Designing an antibody Fv against ClpS

The target is the ATP-dependent Clp protease adapter protein ClpS, from Rhizobiaceae.

Target sequence: MANDTTLKPTTKPKLERPKLYKVMLLNDDYTPREFVIMVLKAVFRMSEEAGYRVMMTAHKMGTSVVMVAAKDIAETKAQEAVDLAKAADFPLMFITEPEE

Starting heavy and light chains, each numbered sequentially: VH: QVQLQQSDAELVKPGASVKISCKASGYTYTSRYMHWAKQKPEQGLEWIGYIDFGNGETKYNEKFKGKATLTADKSSSTAYMQLNSLTSEDSAVYFCKRSILEHWGQGTTLTVSS VL: DIQMTQSPASLSVSVGETVTITCRASENVKFNVAWYQQKQGKSPQLLVYAALLLGDGVPSRFSGSGSGTQYSLKINSLQSEDFGSYYCQHLSNDHSTFGGGTRLEIK

Predicted structure:
């Protein structure tokens, strides 16, 4: 029988979970409600009902969490949303910050 | 009411320069951008460029670099477009526009004729 | 630069018909599309912005749709006041391009 169990070092790679980042919607008083909901649906794939809740939370609390993802995804989605708002000349803002 | 008031029609000779103005009034908050577009008779619209009132930064359609120069006076909320070395190809209506939800200016007709 | 290919170039239709005008972008423009109506001798008037949203005071017979590279303006139950020219526009922070336009004539 082959001694195929000559132990190769099983260096398990040190698995670090990717650090997660929140995308946060910031409240503003100027951007039309229907535009905010459109962005939440188109960029973040929310239902209309979820988008409304996120928008109302931002209105009441100043900010609202829109998604949690790996850094690259969170930053890319936040930038897509900000770019869409800038093209329409709205002050709507999304930011990222680490989850913890 | 938000309004964009453009300067009067111009009749000019080839080789001259002209400066078209666009004054914004009635805003309750200031958007930063003023865009300009060209429309020749019975033709479509061409984007010329924009100016940022906040910092004076400009972007131009490559076709209009060297032809058009955009400036702004923040204190009077007035944007300007200078067109140089005029030819008959510059005869058109020129429009200004701020944010996407706002009306366009009324247009300024430029006629270049010898 | 992004190009916007608008079709048809002209259209002759009767009052009450439904019309669809399309714009094809040379790359994904991510809903950054506006639609305008222009009457002869007048400034353009906004119909649709962000591809999907009606401008203020725009009749509900107008609607925008699309995503990615393909966008449409639809006019249900055409009225006599709807004749004129229609333009799509791609608008971003750095750049803008208009479609070639569609002239809508009412029979």
């Amino acid at each position: 029988m082959a001694n195929d169990t000559t132990l190769k070092p099983t260096t398990k790679p040190k698995l670090e979970r990717p650090k997660l980042y929140k995308v946060m919607l910031l409240n503003d008083d100027y951007t039309p409600r229907e535009f905010v909901i459109m962005v939440l649906k188109a960029v973040f794939r929310m239902s209309e009902e979820a988008g409304y809740r996120v928008m109302m939370t931002a209105h009441k609390m100043g900010t609202s969490v829109v998604m949690v993802a790996a850094k690259d995804i969170a930053e890319t989605k936040a930038q897509e949303a900000v770019d869409l708002a800038k093209a329409a000349d709205f002050p709507l803002m999304f930011i990222t910050e680490p989850e913890e | 009411q938000v309004q964009l008031q453009q300067s009067d029609a111009e009749l000019v000779k080839p080789g001259a320069s002209v400066k078209i103005s666009c004054k914004a009034s009635g805003y309750t908050y200031t958007s930063r951008y003023m865009h300009w577009a060209k429309q020749k008779p019975e033709q479509g619209l061409e984007w010329i460029g924009y100016i940022d009132f906040g910092n004076g930064e400009t972007k131009y359609n490559e076709k209009f670099k060297g032809k058009a120069t955009l400036t702004a006076d923040k204190s009077s909320s007035t944007a300007y477009m200078q067109l140089n070395s005029l030819t008959s190809e510059d005869s058109a209506v020129y429009f200004c526009k701020r944010s996407i939800l706002e009306h366009w200016g009324q247009g300024t007709t430029l006629t270049v004729s010898s | 630069d992004i190009q916007m290919t608008q079709s048809p170039a002209s259209l002759s239709v009767s009052v009450g018909e439904t019309v669809t005008i399309t714009c094809r972008a040379s790359e994904n423009v991510k809903f950054n599309v506006a639609w305008y109506q222009q009457k002869q001798g007048k400034s353009p008037q906004l119909l649709v912005y962000a591809a999907l949203l009606l401008g203020d005071g725009v009749p509900s017979r107008f609607s925008g749709s699309g995503s990615g590279t393909q966008y449409s303006l639809k006019i249900n139950s055409l009225q006599s006041e709807d004749f004129g020219s229609y333009y799509c526009q791609h608008l971003s922070n750095d750049h803008s391009t208009f479609g070639g336009g569609t002239r809508l004539e009412i029979k």

All structures and outcomes here are computed, with the effect of each change inferred from a predicted interface rather than measured.

1. Light N32, in CDR-L1, only grazes target D83, L84 and A87. Would the light N32I variant be preferred over the starting design for engaging the target? Prediction: yes, it binds better. I32 settles against all three residues, probably because a branched hydrocarbon suits the nonpolar surface of L84 and A87. This variant becomes the current lead.

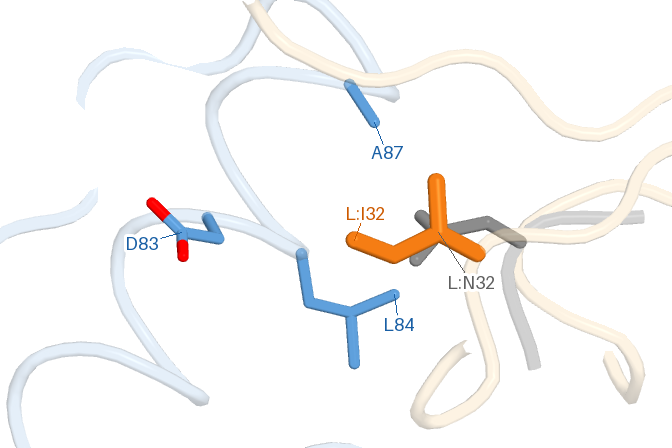
Light N32I beside target D83, L84 and A87, with the old side chain gray, the new one orange and target residues blue. Throughout, dashed lines are the polar contacts of just the one model drawn; some don't hold up in repeat predictions, and the text doesn't count them.

2. Heavy L101, in CDR-H3, rests on target F90, and light L91, in CDR-L3, brushes target A87. Do heavy L101W and light L91F together leave binding intact? Prediction: no, they impair it severely. The variant cannot be placed reliably on the target. Two added aromatic groups may crowd the interface in this setting, though neither can be blamed alone. Both are dropped.

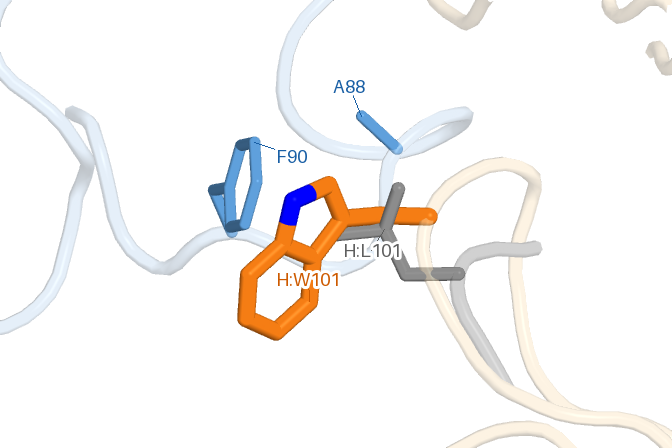
Heavy L101W, with target A88 and F90.

3. Light S92, in CDR-L3, has no consistent contact with the target. What is the likely effect of light S92F? Prediction: likely a loss in binding. No dependable model of the complex emerges, and since the serine had no steady contact to lose, the contacts do not explain the result. The current lead stands.

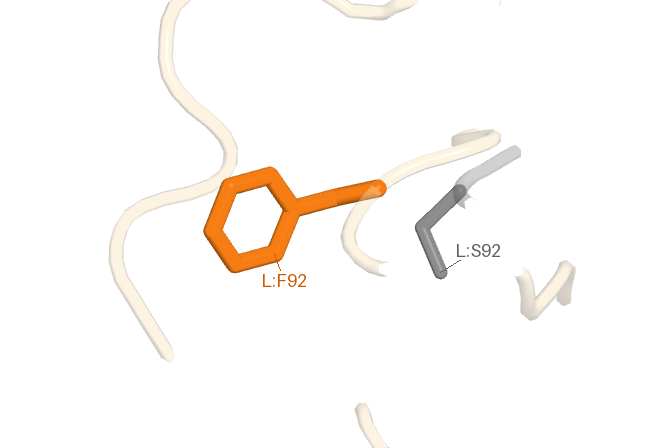
Light S92F, with no target residue close enough to be drawn.

4. Light I32 lies against target D83, L84 and A87, while light S92 makes no lasting contact. With light I32N and S92F together, is binding tightened or loosened? Prediction: tightened, by the look of it. The restored N32 sits against L84 and A87, and F92 just reaches D83. Elsewhere, heavy R32 gains a backbone hydrogen bond to target D89, heavy Y33 leans on D89, and light L91 closes on A87. F92 thus hurts alongside I32 but helps alongside N32, perhaps because two bulky nonpolar groups in these loops interfere with each other. This variant becomes the current lead.

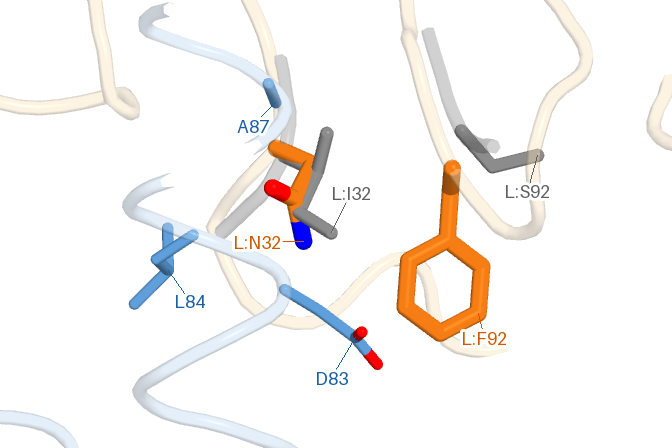
Light I32N and S92F, with target D83, L84 and A87.

5. Heavy I100, in CDR-H3, contacts target A88, and light A50, in CDR-L2, contacts target F35 and M38. Would a variant with heavy I100Y and light A50V bind less well than the current lead? Prediction: yes, much less well. Y100 spans A87 and A88, and V50 still meets F35 and M38. Both side chains are larger and may strain a close fit, but the contacts show no clear culprit. Neither change is kept.

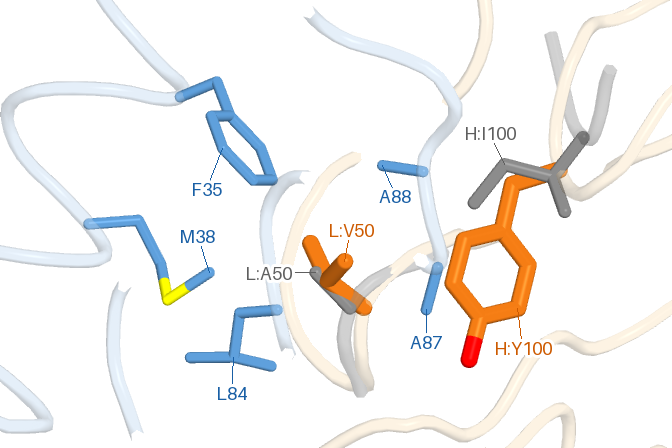
Light A50V and heavy I100Y, with target F35, M38, L84, A87 and A88.

6. Heavy Y50, in CDR-H2, lightly touches target K86. Assuming the heavy Y50F variant were built, would it beat the current lead at binding? Prediction: probably not; it would fall short. F50 holds no steady contact with the target. Only the hydroxyl has been removed, which suggests that a polar tip is useful near the lysine's amino group. Tyrosine stays.

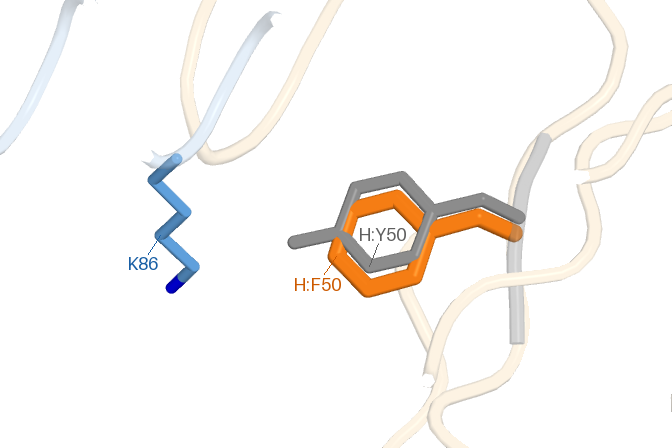
Heavy Y50F, with target K86.

7. Light A50 sits against target F35 and M38. Would the light A50L variant be preferred over the current lead for engaging the target? Prediction: no, the current lead binds far better. The modelled placement becomes unreliable. Leucine is chemically suited to these nonpolar partners, so size is the likelier problem, a reading that also fits the valine in round 5. Alanine is retained.

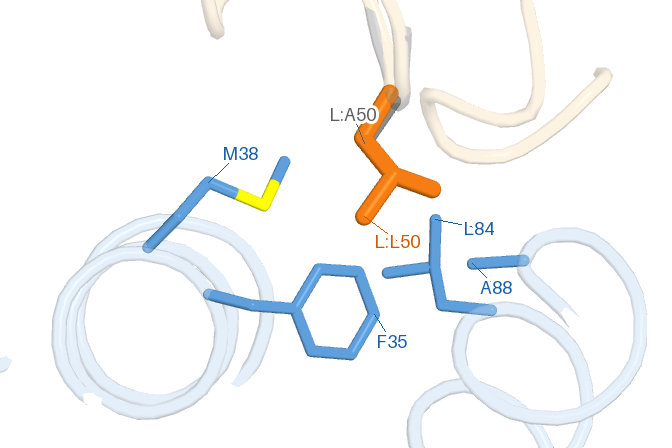
Light A50L laid onto the earlier design's pose, with target F35, M38, L84 and A88.

8. Light F31, in CDR-L1, lies across target M38, A42 and L84. Does light F31W leave binding intact? Prediction: yes, and it improves it. W31 keeps these partners, although heavy S99 eases away from target D89. The broader indole ring probably covers this hydrophobic patch between helices more fully. The W31 variant becomes the current lead.

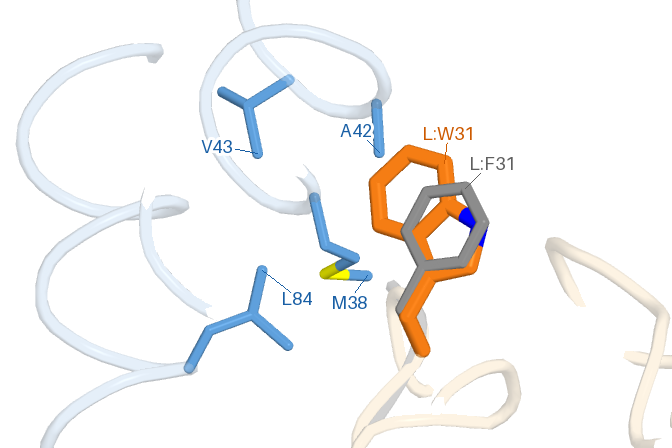
Light F31W, with target M38, A42, V43 and L84.

9. Light K30, in CDR-L1, lies along target E80 and forms a salt bridge with it. What is the likely effect of light K30D? Prediction: likely a large loss in binding. D30 only skims L84, and heavy Y33 loses a backbone hydrogen bond to target D89. Light F92 and N93 gain contact with target D83 and K86, but this does not compensate. The probable cause is that an attraction to E80 has become a repulsion. Lysine stays.

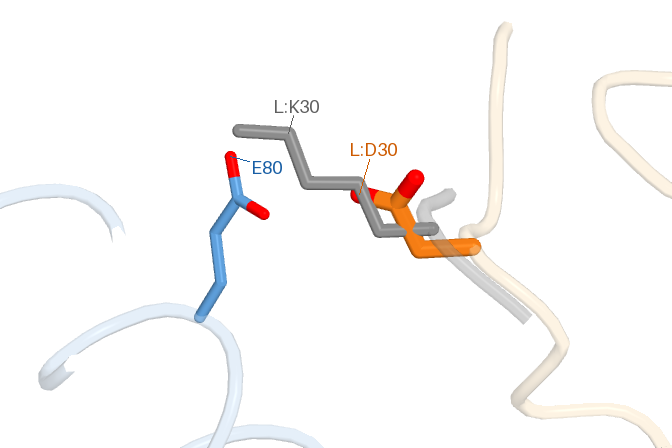
Light K30D, with target E80.

10. Light W31 covers target M38, A42 and L84. With light W31Y, is binding tightened or loosened? Prediction: loosened considerably, by the look of it. Y31 keeps M38 and A42 but loses L84. Heavy R32 and Y33 lose their hold on target D89, although heavy S99 returns to it. Phenylalanine and tryptophan both reach L84, so the trouble may be tyrosine's hydroxyl, which is poorly suited to a nonpolar patch. The current lead keeps W31.

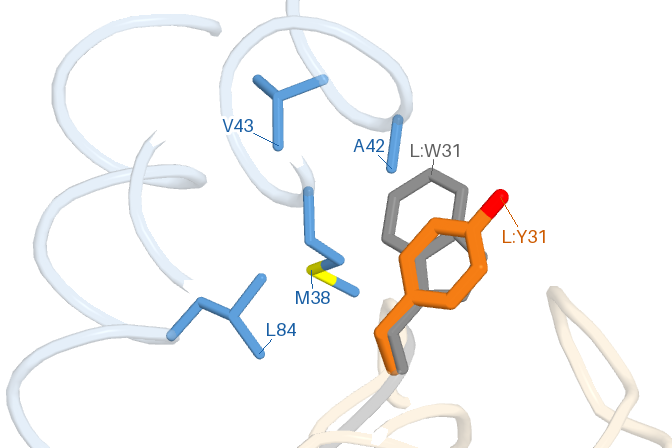
Light W31Y, with target M38, A42, V43 and L84.

11. Heavy Y50 grazes target K86. Light Y49, a framework residue, hydrogen bonds to target E34 and rests on F35 and F90. Light L54, in CDR-L2, brushes E34, and light L91 contacts target A87. Would a variant with heavy Y50L and light Y49F, L54I and L91D bind less well than the current lead? Prediction: yes, far less well. Its position on the target is uncertain. Removing both tyrosine hydroxyls and putting a charge against A87 are plausible costs, but their shares cannot be separated. All are discarded.

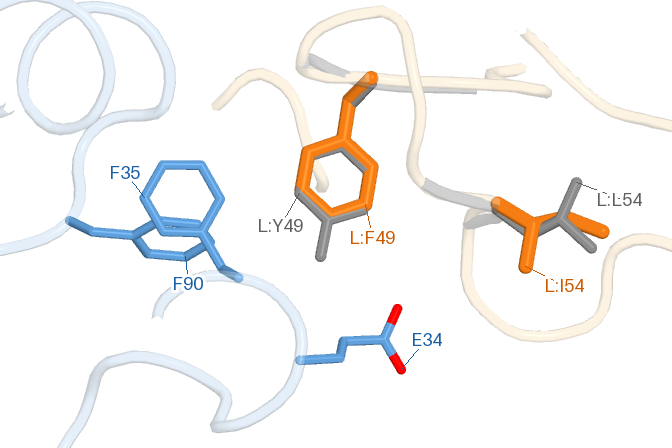
Light Y49F and L54I, with target E34, F35 and F90.

12. Heavy R32, in CDR-H1, makes a backbone hydrogen bond to target D89. Assuming the heavy R32E variant were built, would it beat the current lead at binding? Prediction: probably not; it would fall far short. No convincing binding arrangement is found. A backbone bond could in principle survive a side-chain swap, so the likelier problem is the new negative charge near D89. Arginine remains.

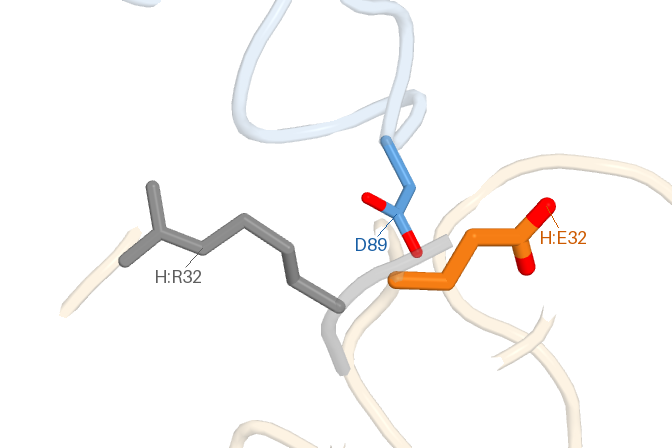
Heavy R32E laid onto the earlier design's pose, with target D89.

13. Heavy S31, in CDR-H1, skims target D89, and heavy L101 rests on target F90. Light L53, in CDR-L2, contacts target F35 and M38, and light L91 contacts A87. Would a variant with heavy S31E and L101E plus light L53H and L91V be preferred over the current lead? Prediction: no, the current lead binds much better. The complex cannot be modelled with confidence. An acid near D89, polar groups facing nonpolar surfaces and a shorter reach toward A87 could each contribute. None of the changes goes forward.

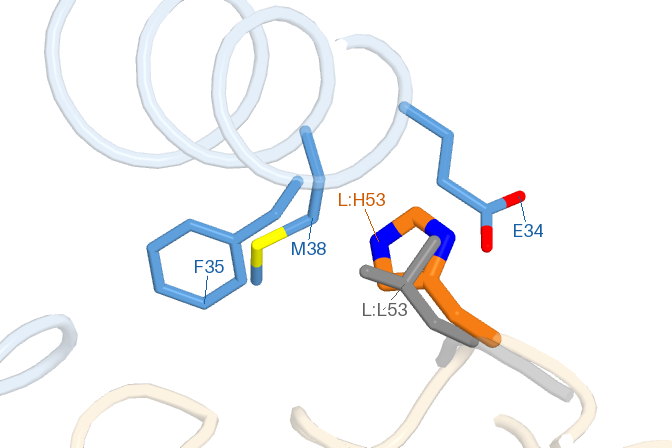
Light L53H laid onto the earlier design's pose, with target E34, F35 and M38.

14. Light L52, in CDR-L2, leans on target M38. Does light L52R leave binding intact? Prediction: no, it impairs it greatly. R52 keeps only a faint contact with M38. Methionine offers a nonpolar surface and no countercharge, so a flexible, charged arginine probably covers it less well than leucine does. Leucine stays.

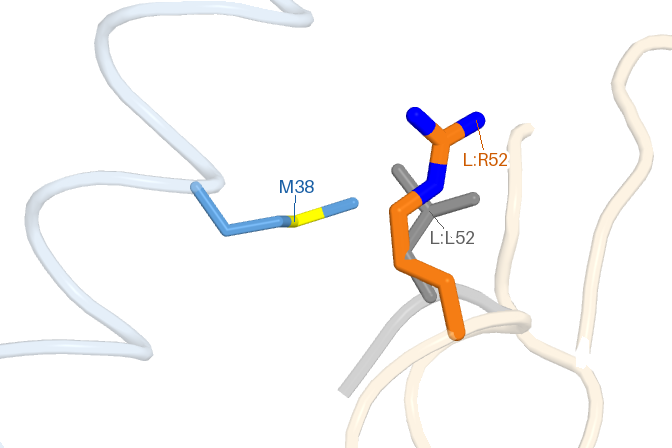
Light L52R, with target M38.

15. Heavy S99, in CDR-H3, makes light contact with target A88 and D89. What is the likely effect of heavy S99D? Prediction: likely a large loss in binding. The variant finds no reliable position on the target. As in round 12, a carboxylate is introduced near D89, and repulsion is a reasonable explanation. The current lead is unchanged.

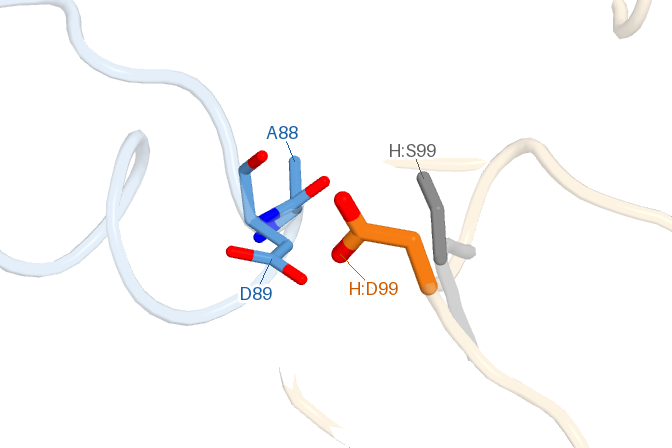
Heavy S99D laid onto the earlier design's pose, with target A88 and D89.

16. Heavy G54, in CDR-H2, has no steady target contact. Heavy I100 contacts target A88, heavy L101 contacts F90, and light L91 contacts A87. With heavy G54R, I100A and L101W plus light L91F, is binding tightened or loosened? Prediction: greatly tightened, by the look of it. A100 sits against A87 and makes a backbone-to-backbone hydrogen bond with it. W101 covers A87 and A88, F91 also meets A87, and R54 has no consistent partner. Heavy Y29 gains a hydrogen bond to the backbone of target D89, heavy Y50 gains one to target K86, and heavy S99 closes on A88. Meanwhile, light N32 loses A87, light A50 loses target F35, and light Y49 loses its hydrogen bond to target E34. The same W101 and F91 fare badly in round 2, so the small A100 may make room for them. Other positions differ too, however, and no single change can take the credit. All four are kept.

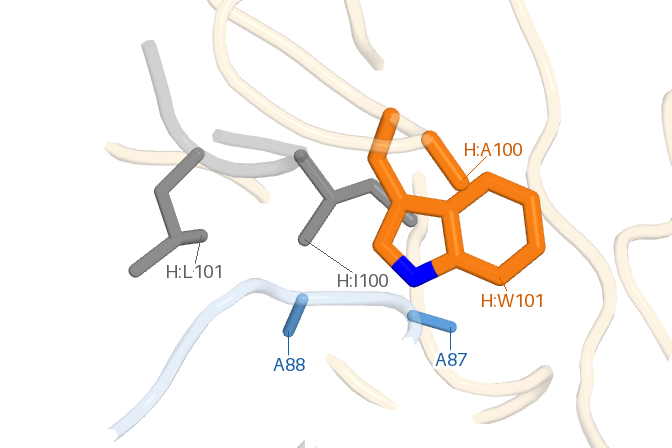
Heavy L101W and I100A, with target A87 and A88 and the old binder laid onto the new pose.

The round 16 design is the best overall, with a confidently modelled interface and far better predicted binding than the start. It carries heavy G54R, I100A and L101W and light F31W, S92F and L91F.

Final sequences: VH: QVQLQQSDAELVKPGASVKISCKASGYTYTSRYMHWAKQKPEQGLEWIGYIDFRNGETKYNEKFKGKATLTADKSSSTAYMQLNSLTSEDSAVYFCKRSAWEHWGQGTTLTVSS VL: DIQMTQSPASLSVSVGETVTITCRASENVKWNVAWYQQKQGKSPQLLVYAALLLGDGVPSRFSGSGSGTQYSLKINSLQSEDFGSYYCQHFFNDHSTFGGGTRLEIK

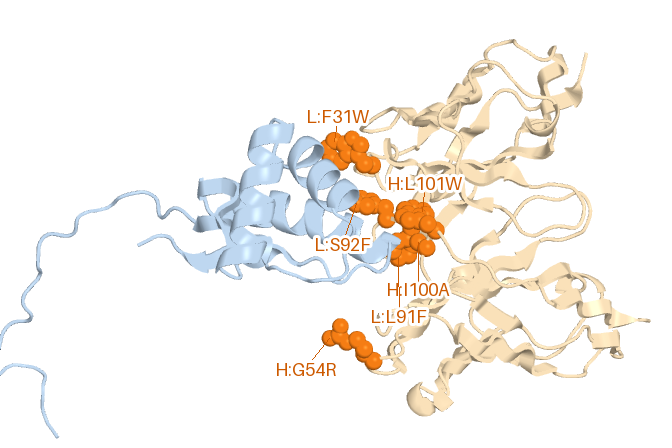
The whole final complex, with the target pale blue, the binder pale orange and side chains that differ from the start as orange spheres.

The predictions favor a binder that covers the target's nonpolar helical surface. Light position 31 does best with tryptophan, which in the final model spans target M38, A42, V43 and L84. Around target F35 and M38, they favor a small alanine at light 50, leucines at light 52 and 53, and the ring of light Y49. At target A87 and A88, they favor a small heavy A100 combined with aromatic heavy W101 and light F91. Light F92 is favored with light N32, but not with I32.

Polar contacts complete the modelled interface. Target E80 pairs with light K30, and target K86 takes a hydrogen bond from heavy Y50 and a salt bridge from light D94. Target D89 is held by heavy Y29, R32, Y33 and R98 through hydrogen bonds involving backbone atoms, with heavy S99 alongside. The predictions argue against acidic side chains near E80 or D89, extra bulk at light 50, tyrosine at light 31, arginine facing M38, and removal of the hydroxyl beside K86.